Biochemist: The target is a bacterial protein annotated as a peroxiredoxin, and the binder is a 91-residue minibinder.

Target sequence: MANKLFMMLQNTTPSNPHALGAPFFQAAAAATMDYEVEVVLTADAGLLMKKGVAENLRVKEGSPKSVYDFIKDAYDAGVVFKVCTPALELNNFTKDDLIEECSGVVGGAYVVEMVMDDDVKTLSY

Starting binder sequence: SEAFKRLFDAYDDGTMPKPIKAAFDAAMKKFEKGEFDKEELKKLKAELMKLADELSDDPKQKAFNKEMARIAGGFMHFLLITRDYYDNVLN

Here is the predicted structure of the unmutated complex.
Amino acid sequence: MANKLFMMLQNTTPSNPHALGAPFFQAAAAATMDYEVEVVLTADAGLLMKKGVAENLRVKEGSPKSVYDFIKDAYDAGVVFKVCTPALELNNFTKDDLIEECSGVVGGAYVVEMVMDDDVKTLSY
Amino acid sequence: SEAFKRLFDAYDDGTMPKPIKAAFDAAMKKFEKGEFDKEELKKLKAELMKLADELSDDPKQKAFNKEMARIAGGFMHFLLITRDYYDNVLN
Repeated sequence: MANKLFMMLQNTTPSNPHALGAPFFQAAAAATMDYEVEVVLTADAGLLMKKGVAENLRVKEGSPKSVYDFIKDAYDAGVVFKVCTPALELNNFTKDDLIEECSGVVGGAYVVEMVMDDDVKTLSY
Repeated sequence: SEAFKRLFDAYDDGTMPKPIKAAFDAAMKKFEKGEFDKEELKKLKAELMKLADELSDDPKQKAFNKEMARIAGGFMHFLLITRDYYDNVLN
């Protein structure tokens, strides 16, 4: 039985704040249910892993919680965050710009191997 | 969730160790009263793991107790993040 959830966030971007709540909540929820959870952010979703971005975003205007607070809550639940190399290059930032909760950078081959692994369930946003 | 099903099966059939059940019941009462936050969750998880470690020296029973502790803490964690999501996204 699969015990790992792999989430790829591609369309979960700063330009659409209303979409920024559910993926992090679902990742956190899966982690509290004793699943291994890994989230890979690519394209413009990768900006959510850059220092200074998510802390200035709100899913709902006026909320006391930032998108960064949701990311921290997922991290505290055990979610592993990684970002794709193209996201760094396209958005002109480096590994040194990543938030503490992001554990590293991965390439396209890594993503394909996870998607093709029968022991991993995948979900895309 | 298979984990939460195992938790409630053990709760209902009496195989959950009594001190673990009591800590879980107390946390649930606080949550229902709106008195359960991140600090309470951290205290609960620490208490549950301490109980799981102390209740038995038998390796199989200790492993089961640690599973119950982990999943009970996970359930209360799930309730907390669900309430927070509801409060901060849907309302």

What is the site like?

Structural biologist: The target offers a largely nonpolar helical surface around Phe25, Ala29, Thr32 and Met33, bordered by Asp34, Asp73, Asp76 and a loop from Val59 to Lys65. The binder meets it mainly with helix 4. Every structure and binding verdict here is computed, and none is measured.

Biochemist: The starting binder is our parent sequence until a mutant outranks it. Take p.Gly74Asn in helix 4, where glycine only grazes target Thr32.

Structural biologist: Predicted binding is weaker. Asn74 packs on Thr32 and binder His77 reaches target Asp76, but binder Tyr85 loses target Phe70. These shifts offer no clear explanation.

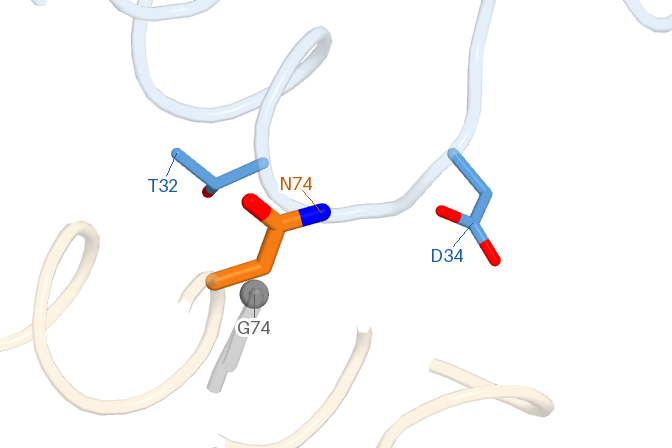
The change p.Gly74Asn near target Thr32 and Asp34, with the old side chain gray, the new one orange and target residues blue. Here and below, any dashes link polar atoms that lie close in one sampled model; the description keeps to bonds found in a majority of the models.

Biochemist: In helix 1, binder Phe4 rests on target Met33. What about p.Phe4Trp?

Structural biologist: The calculation sees little difference, so phenylalanine stays. Trp4 also rests on Met33, and binder Ser1 picks up target Tyr35. Either aromatic side chain seems able to cover the methionine.

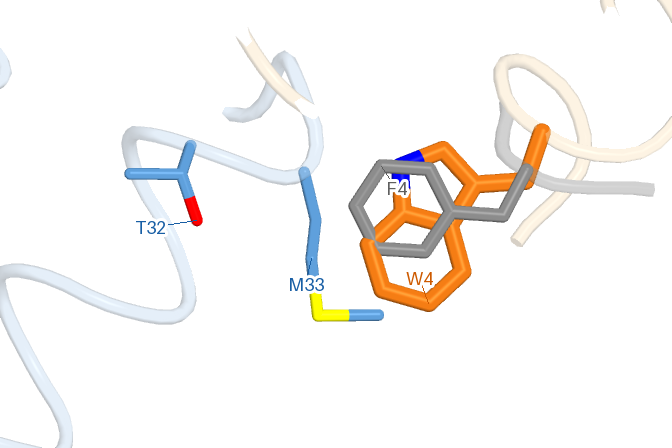
The change p.Phe4Trp beside target Thr32 and Met33.

Biochemist: Consider p.Phe4Tyr, p.Lys38Glu and p.His77Asp together. Phe4 touches target Met33, Lys38 in helix 3 forms a salt bridge with target Asp73, and His77 in helix 4 lies on target Thr32 and Ala77.

Structural biologist: This mutant is strongly disfavored by the calculation, which finds no reliable binding arrangement. Two new carboxylates near the target's Asp73 and Asp76 could repel them, though no change is isolated.

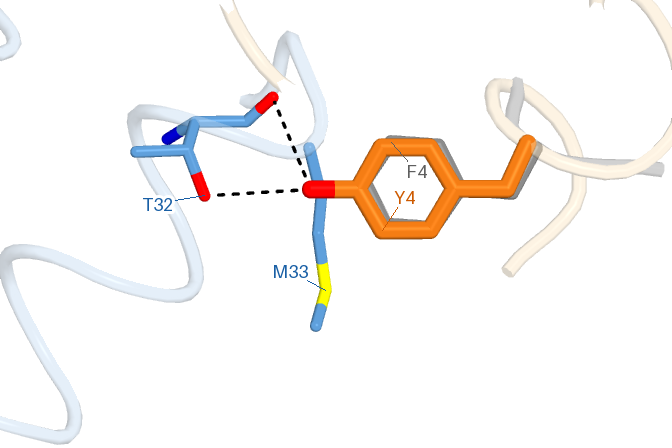
The change p.Phe4Tyr with target Thr32 and Met33.

Biochemist: What of p.His77Phe, p.Asn88Ser and p.Val89Tyr, all in helix 4? His77 touches target Thr32 and Ala77, Asn88 hydrogen-bonds to target Ser63 and packs on Lys65, and Val89 contacts target Val59 and Phe70.

Structural biologist: The combination is predicted to improve binding and becomes the parent sequence. Phe77 spreads across target Thr32, Asp73, Asp76 and Ala77, while Ser88 makes a backbone hydrogen bond with Ser63. Tyr89 packs on target Gly21 and Val59, hydrogen-bonds to the backbone of His18 and Gly21, and has a backbone hydrogen bond with Lys60. Binder Lys38 also gains a salt bridge to Asp76, though Tyr85 loses Phe70. Broader packing and new hydrogen bonds may both contribute, but this mutant cannot divide the credit.

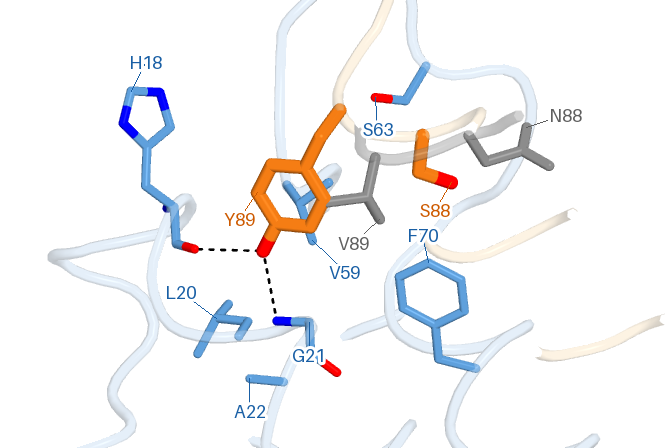
The changes p.Val89Tyr and p.Asn88Ser among target His18, Gly21, Val59, Ser63 and Phe70.

Biochemist: Suppose that tyrosine, bridging target His18 and Gly21 to Val59 and Lys60, undergoes p.Tyr89Lys.

Structural biologist: Predicted binding is much weaker. Lys89 merely brushes target Lys60. A flexible, charged chain apparently cannot replace a rigid ring that packs on the surface while presenting a hydroxyl to the target's backbone.

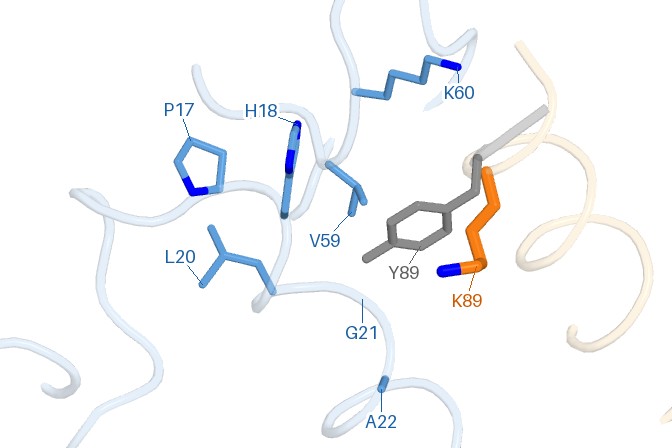
The change p.Tyr89Lys near target His18, Gly21, Val59 and Lys60.

Biochemist: How about p.Ala3Arg, p.Phe77Tyr and p.Ser88Arg? Ala3 in helix 1 touches target Asp34, Phe77 covers the patch from target Thr32 to Ala77, and Ser88 hydrogen-bonds to target Ser63.

Structural biologist: That is a far poorer predicted binder, with no dependable placement on the target. Long arginines replacing small residues might crowd the interface, or the added hydroxyl might fit badly, but there are no trustworthy contacts to judge from.

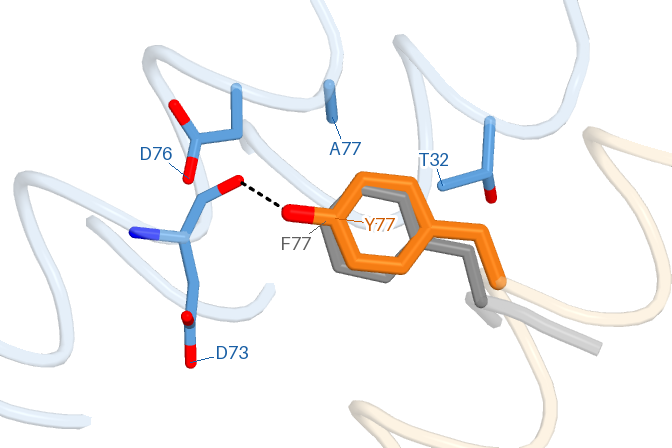
The change p.Phe77Tyr with target Thr32, Asp73, Asp76 and Ala77.

Biochemist: Gly74 still only grazes target Thr32. What does p.Gly74Asn do in the present parent sequence?

Structural biologist: Here it is favored by the calculation and carried forward. Asn74 packs on Thr32, while binder Phe78 loses that contact. Since the same change was disfavored earlier, its value evidently depends on context. Phe77, now one helical turn away, may matter, but the contacts do not explain the reversal.

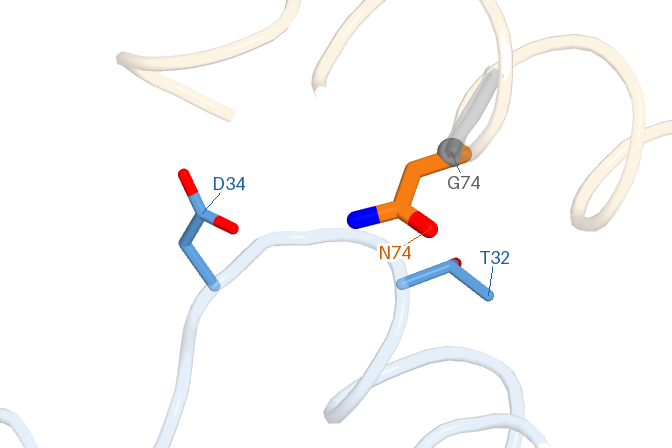
The change p.Gly74Asn beside target Thr32 and Asp34.

Biochemist: And the reversion p.Phe77His? The phenylalanine lies against target Thr32, Asp73, Asp76 and Ala77.

Structural biologist: It is predicted to impair binding severely. His77 keeps Thr32, Asp76 and Ala77 but loses Asp73. This isolates position 77 and suggests that a larger, nonpolar ring suits the patch, even with acidic residues at its rim.

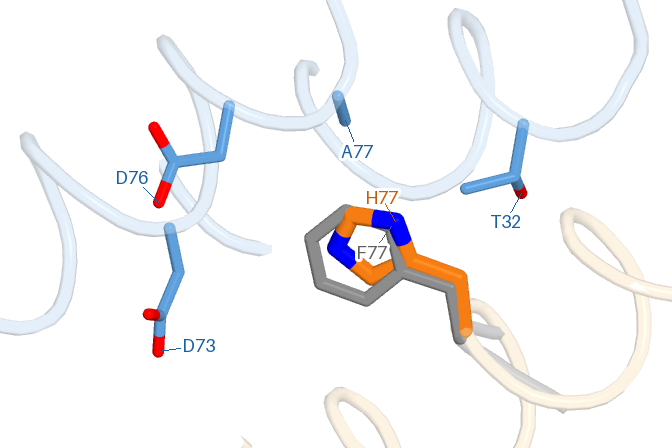
The change p.Phe77His against target Thr32, Asp73, Asp76 and Ala77.

Biochemist: Binder Arg6, in helix 1, makes glancing contact with target Asp34. What happens with p.Arg6Lys?

Structural biologist: Predicted binding is essentially unchanged, and arginine stays. Lys6 has no persistent target contact, so the original touch probably contributes little.

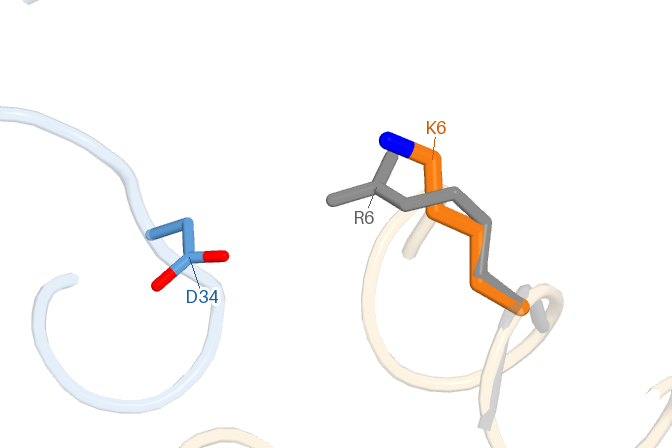
The change p.Arg6Lys near target Asp34.

Biochemist: Binder Ser88 has its backbone hydrogen bond with target Ser63 and now packs on target Phe70. How does p.Ser88Gly fare?

Structural biologist: The calculation disfavors it. Gly88 loses both contacts and only skims target Lys60. Removing the side chain sacrifices packing, and glycine's flexibility may also loosen the end of the helix.

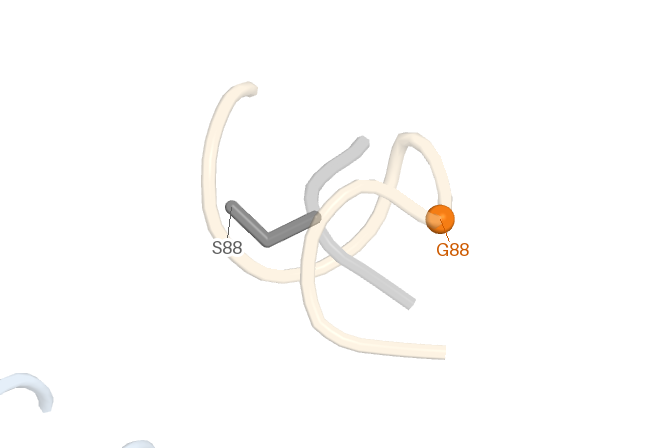
The change p.Ser88Gly, with the old binder laid onto the new pose and no target residue close enough to draw.

Biochemist: Take p.Phe4Trp, p.Arg70His and p.Phe78Met. Phe4 packs on target Thr32 and Met33. In helix 4, Arg70 forms a salt bridge with target Asp34, and Phe78 packs on target Ala29 and Met33.

Structural biologist: This is a poorer predicted binder. Trp4 keeps only Met33, His70 offers Asp34 a hydrogen bond, and Met78 keeps only Ala29. Binder Ala3 also loses Asp34. The missing salt bridge and thinner cover over Met33 are plausible causes, though they cannot be separated.

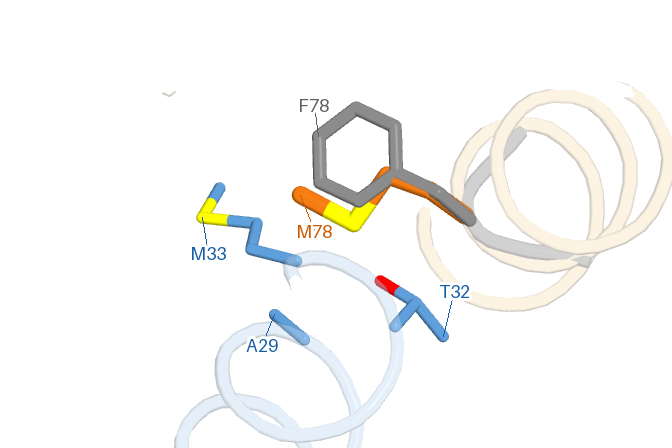
The change p.Phe78Met beside target Ala29, Thr32 and Met33.

Biochemist: What about p.Ala3Pro, p.Lys29Glu and p.Glu35Lys? Ala3 touches target Asp34, while Lys29 in helix 2 and Glu35 in a loop have no lasting target contacts.

Structural biologist: Predicted binding is stronger, and all three enter the parent sequence. Pro3 packs on target Met33 as well as Asp34, while binder Glu29 and Lys35 stay out of contact. Proline is often tolerated in a helix's first turn, and its ring may add useful packing, but the charge swaps could act indirectly.

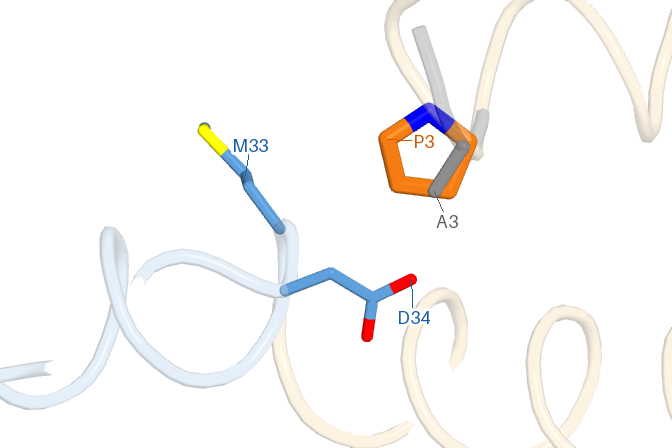
The change p.Ala3Pro next to target Met33 and Asp34.

Biochemist: Binder Phe77 still spans target Thr32, Asp73, Asp76 and Ala77. What does p.Phe77Leu give?

Structural biologist: Weaker predicted binding. Leu77 holds Thr32 and Ala77 but reaches neither aspartate, and binder Ile81 loses Asp73 too. The penalty is milder than with histidine, albeit in a different parent sequence, suggesting that nonpolar character helps and the ring's breadth adds more.

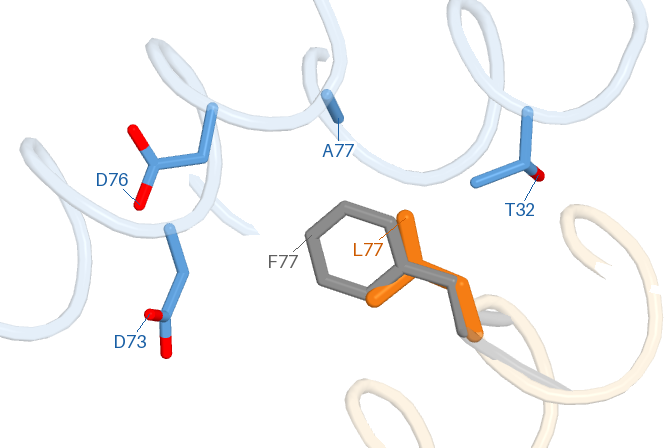
The change p.Phe77Leu with target Thr32, Asp73, Asp76 and Ala77.

Biochemist: And p.Ser88Val, where serine contacts target Ser63 and Phe70?

Structural biologist: The calculation rates it about level, so serine remains. Val88 packs on target Val59 and Phe70, but the Ser63 hydrogen bond goes and binder Tyr89 loses packing on target His18. New nonpolar contact may offset those losses. Set beside glycine, this suggests that a small side chain is useful, whether polar or not.

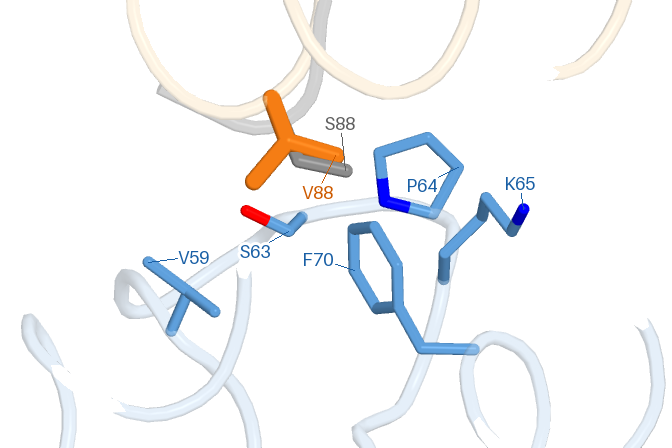
The change p.Ser88Val among target Val59, Ser63, Lys65 and Phe70.

Biochemist: Consider p.Phe4Gln, p.Arg70Ala and p.Phe77Tyr. Phe4 covers target Thr32 and Met33, Arg70 pairs with target Asp34, and Phe77 occupies its patch beside target Asp73.

Structural biologist: Together they are predicted to impair binding greatly. Gln4 hardly reaches Met33, Ala70 makes no stable contact, and binder Pro3 and Ile81 lose Met33 and Asp73, respectively. Tyr77 packs on target Thr32, Asp76 and Ala77 and hydrogen-bonds to the backbone of Asp73. The losses around Met33 and Asp34 could explain the result, so tyrosine's own effect remains uncertain.

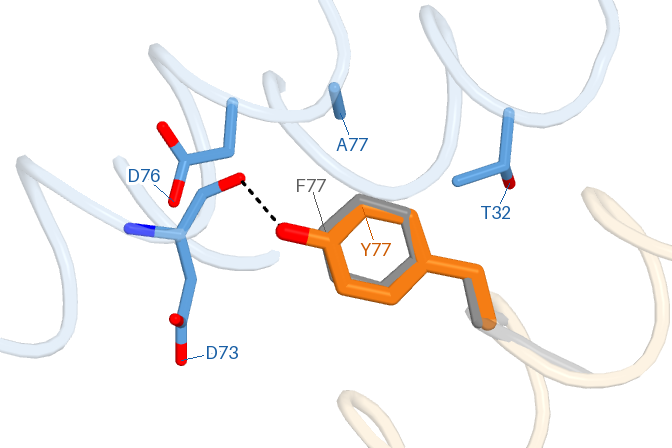
The change p.Phe77Tyr beside target Thr32, Asp73, Asp76 and Ala77.

Biochemist: What of p.Phe4Ser, p.Phe77Arg and p.Tyr85Met? Both phenylalanines touch target Thr32 and its neighbors, and Tyr85 in helix 4 lies on target Gly21, Ala22 and Phe25.

Structural biologist: The calculation strongly disfavors this mutant. Ser4 loses contact, Arg77 packs on target Thr32, Asp76 and Ala77 without forming a salt bridge, and Met85 keeps tyrosine's partners. Binder Arg6 gains a salt bridge to target Asp34, but Ile81 loses target Asp73 and Thr82 loses target Phe25. The added charge pairing apparently cannot make up for the lost packing.

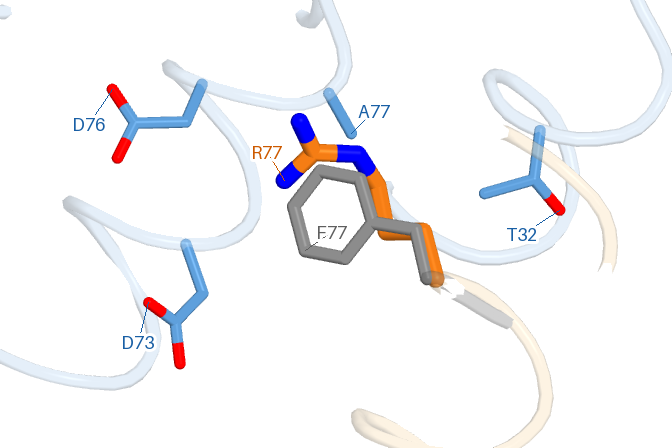
The change p.Phe77Arg near target Thr32, Asp73, Asp76 and Ala77.

Biochemist: What does p.Phe4Ala do alone, replacing the ring on target Thr32 and Met33?

Structural biologist: It yields a poorer predicted binder. Ala4 has no sustained contact with the target. Given that tryptophan was tolerated, the position seems to need enough nonpolar bulk to reach Met33.

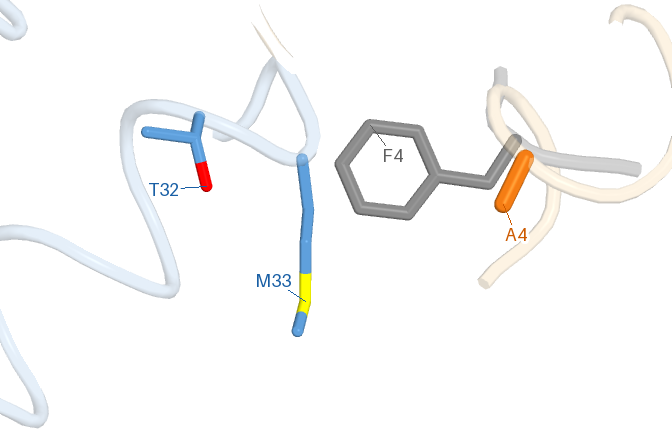
The change p.Phe4Ala with target Thr32 and Met33.

Biochemist: Take p.Asn74Met, p.Phe77Asn and p.Phe78Ala. All three original residues touch target Thr32, with Phe77 also on target Asp73, Asp76 and Ala77, and Phe78 on target Ala29 and Met33.

Structural biologist: Predicted binding falls sharply. Met74 extends over Thr32, Met33 and Asp34, but Asn77 and Ala78 retain only Thr32. Binder Phe4 loses Thr32 and Met33, and Ile81 loses Ala29. Removing two adjacent rings probably hollows out the interface, obscuring whatever methionine contributes.

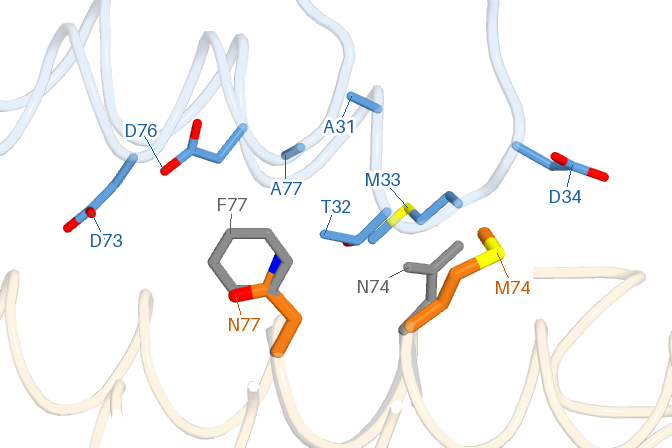
The changes p.Phe77Asn and p.Asn74Met around target Thr32, Met33, Asp34, Asp73, Asp76 and Ala77.

Biochemist: And p.Leu44Phe, p.Ser88Tyr and p.Tyr89Phe? Leu44 in helix 3 has no regular target contact, Ser88 meets target Ser63 and Phe70, and Tyr89 links target His18 and Gly21 with Val59 and Lys60.

Structural biologist: The calculation disfavors the set. Phe44 remains out of contact. Tyr88 packs on target Val59, Ser63, Lys65 and Phe70 and hydrogen-bonds to the backbone of Lys65, yet Phe89 scarcely touches Val59. The missing hydroxyl may release position 89, or the bulky neighbor may displace it.

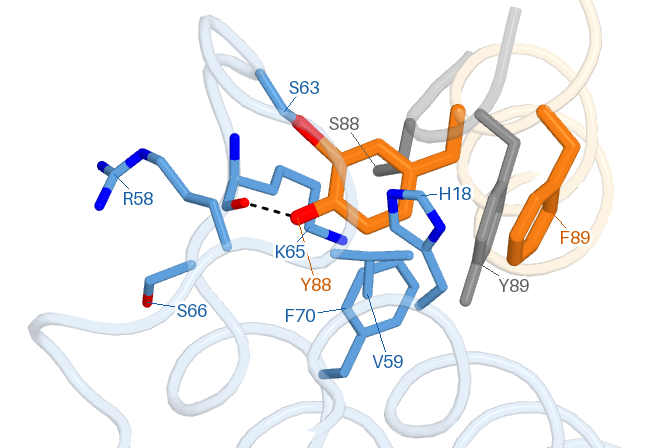
The changes p.Ser88Tyr and p.Tyr89Phe near target His18, Val59, Ser63, Lys65 and Phe70.

Biochemist: Which design comes out best overall?

Structural biologist: The one carrying p.Ala3Pro, p.Lys29Glu, p.Glu35Lys, p.Gly74Asn, p.His77Phe, p.Asn88Ser and p.Val89Tyr. It is a far better predicted binder than the start, with a confidently modelled interface.

Final binder sequence: SEPFKRLFDAYDDGTMPKPIKAAFDAAMEKFEKGKFDKEELKKLKAELMKLADELSDDPKQKAFNKEMARIAGNFMFFLLITRDYYDSYLN

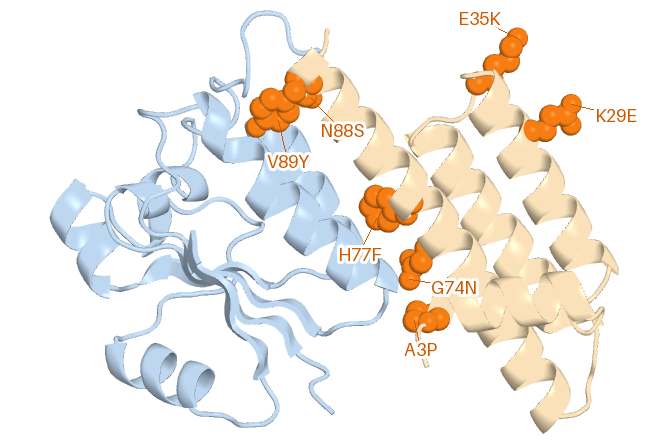
The final complex, with the target pale blue, the binder pale orange and side chains that differ from the start as orange spheres.

Biochemist: So what does this target want from a binder?

Structural biologist: The predictions favor broad, nonpolar cover around target Thr32 and Met33, with a polar anchor farther along the site. The clearest preferences in the binder are phenylalanine at 77, a large aromatic at 4, and tyrosine at 89, whose hydroxyl can reach the target's backbone. Position 88 suits serine or valine, while asparagine at 74 is favored only in the later context.

Binder Phe78, Ile81, Thr82 and Tyr85 cover the target helix bearing Phe25 and Ala29, and binder Lys38 and Arg70 pair with the flanking aspartates, though none is changed alone. Pro3 likewise has support only as part of a group.

The predictions argue against alanine at 4, histidine or leucine at 77, glycine at 88 and lysine at 89. Less directly, they warn against placing acidic side chains near target Asp73 and Asp76, or giving up aromatic packing for an extra polar contact.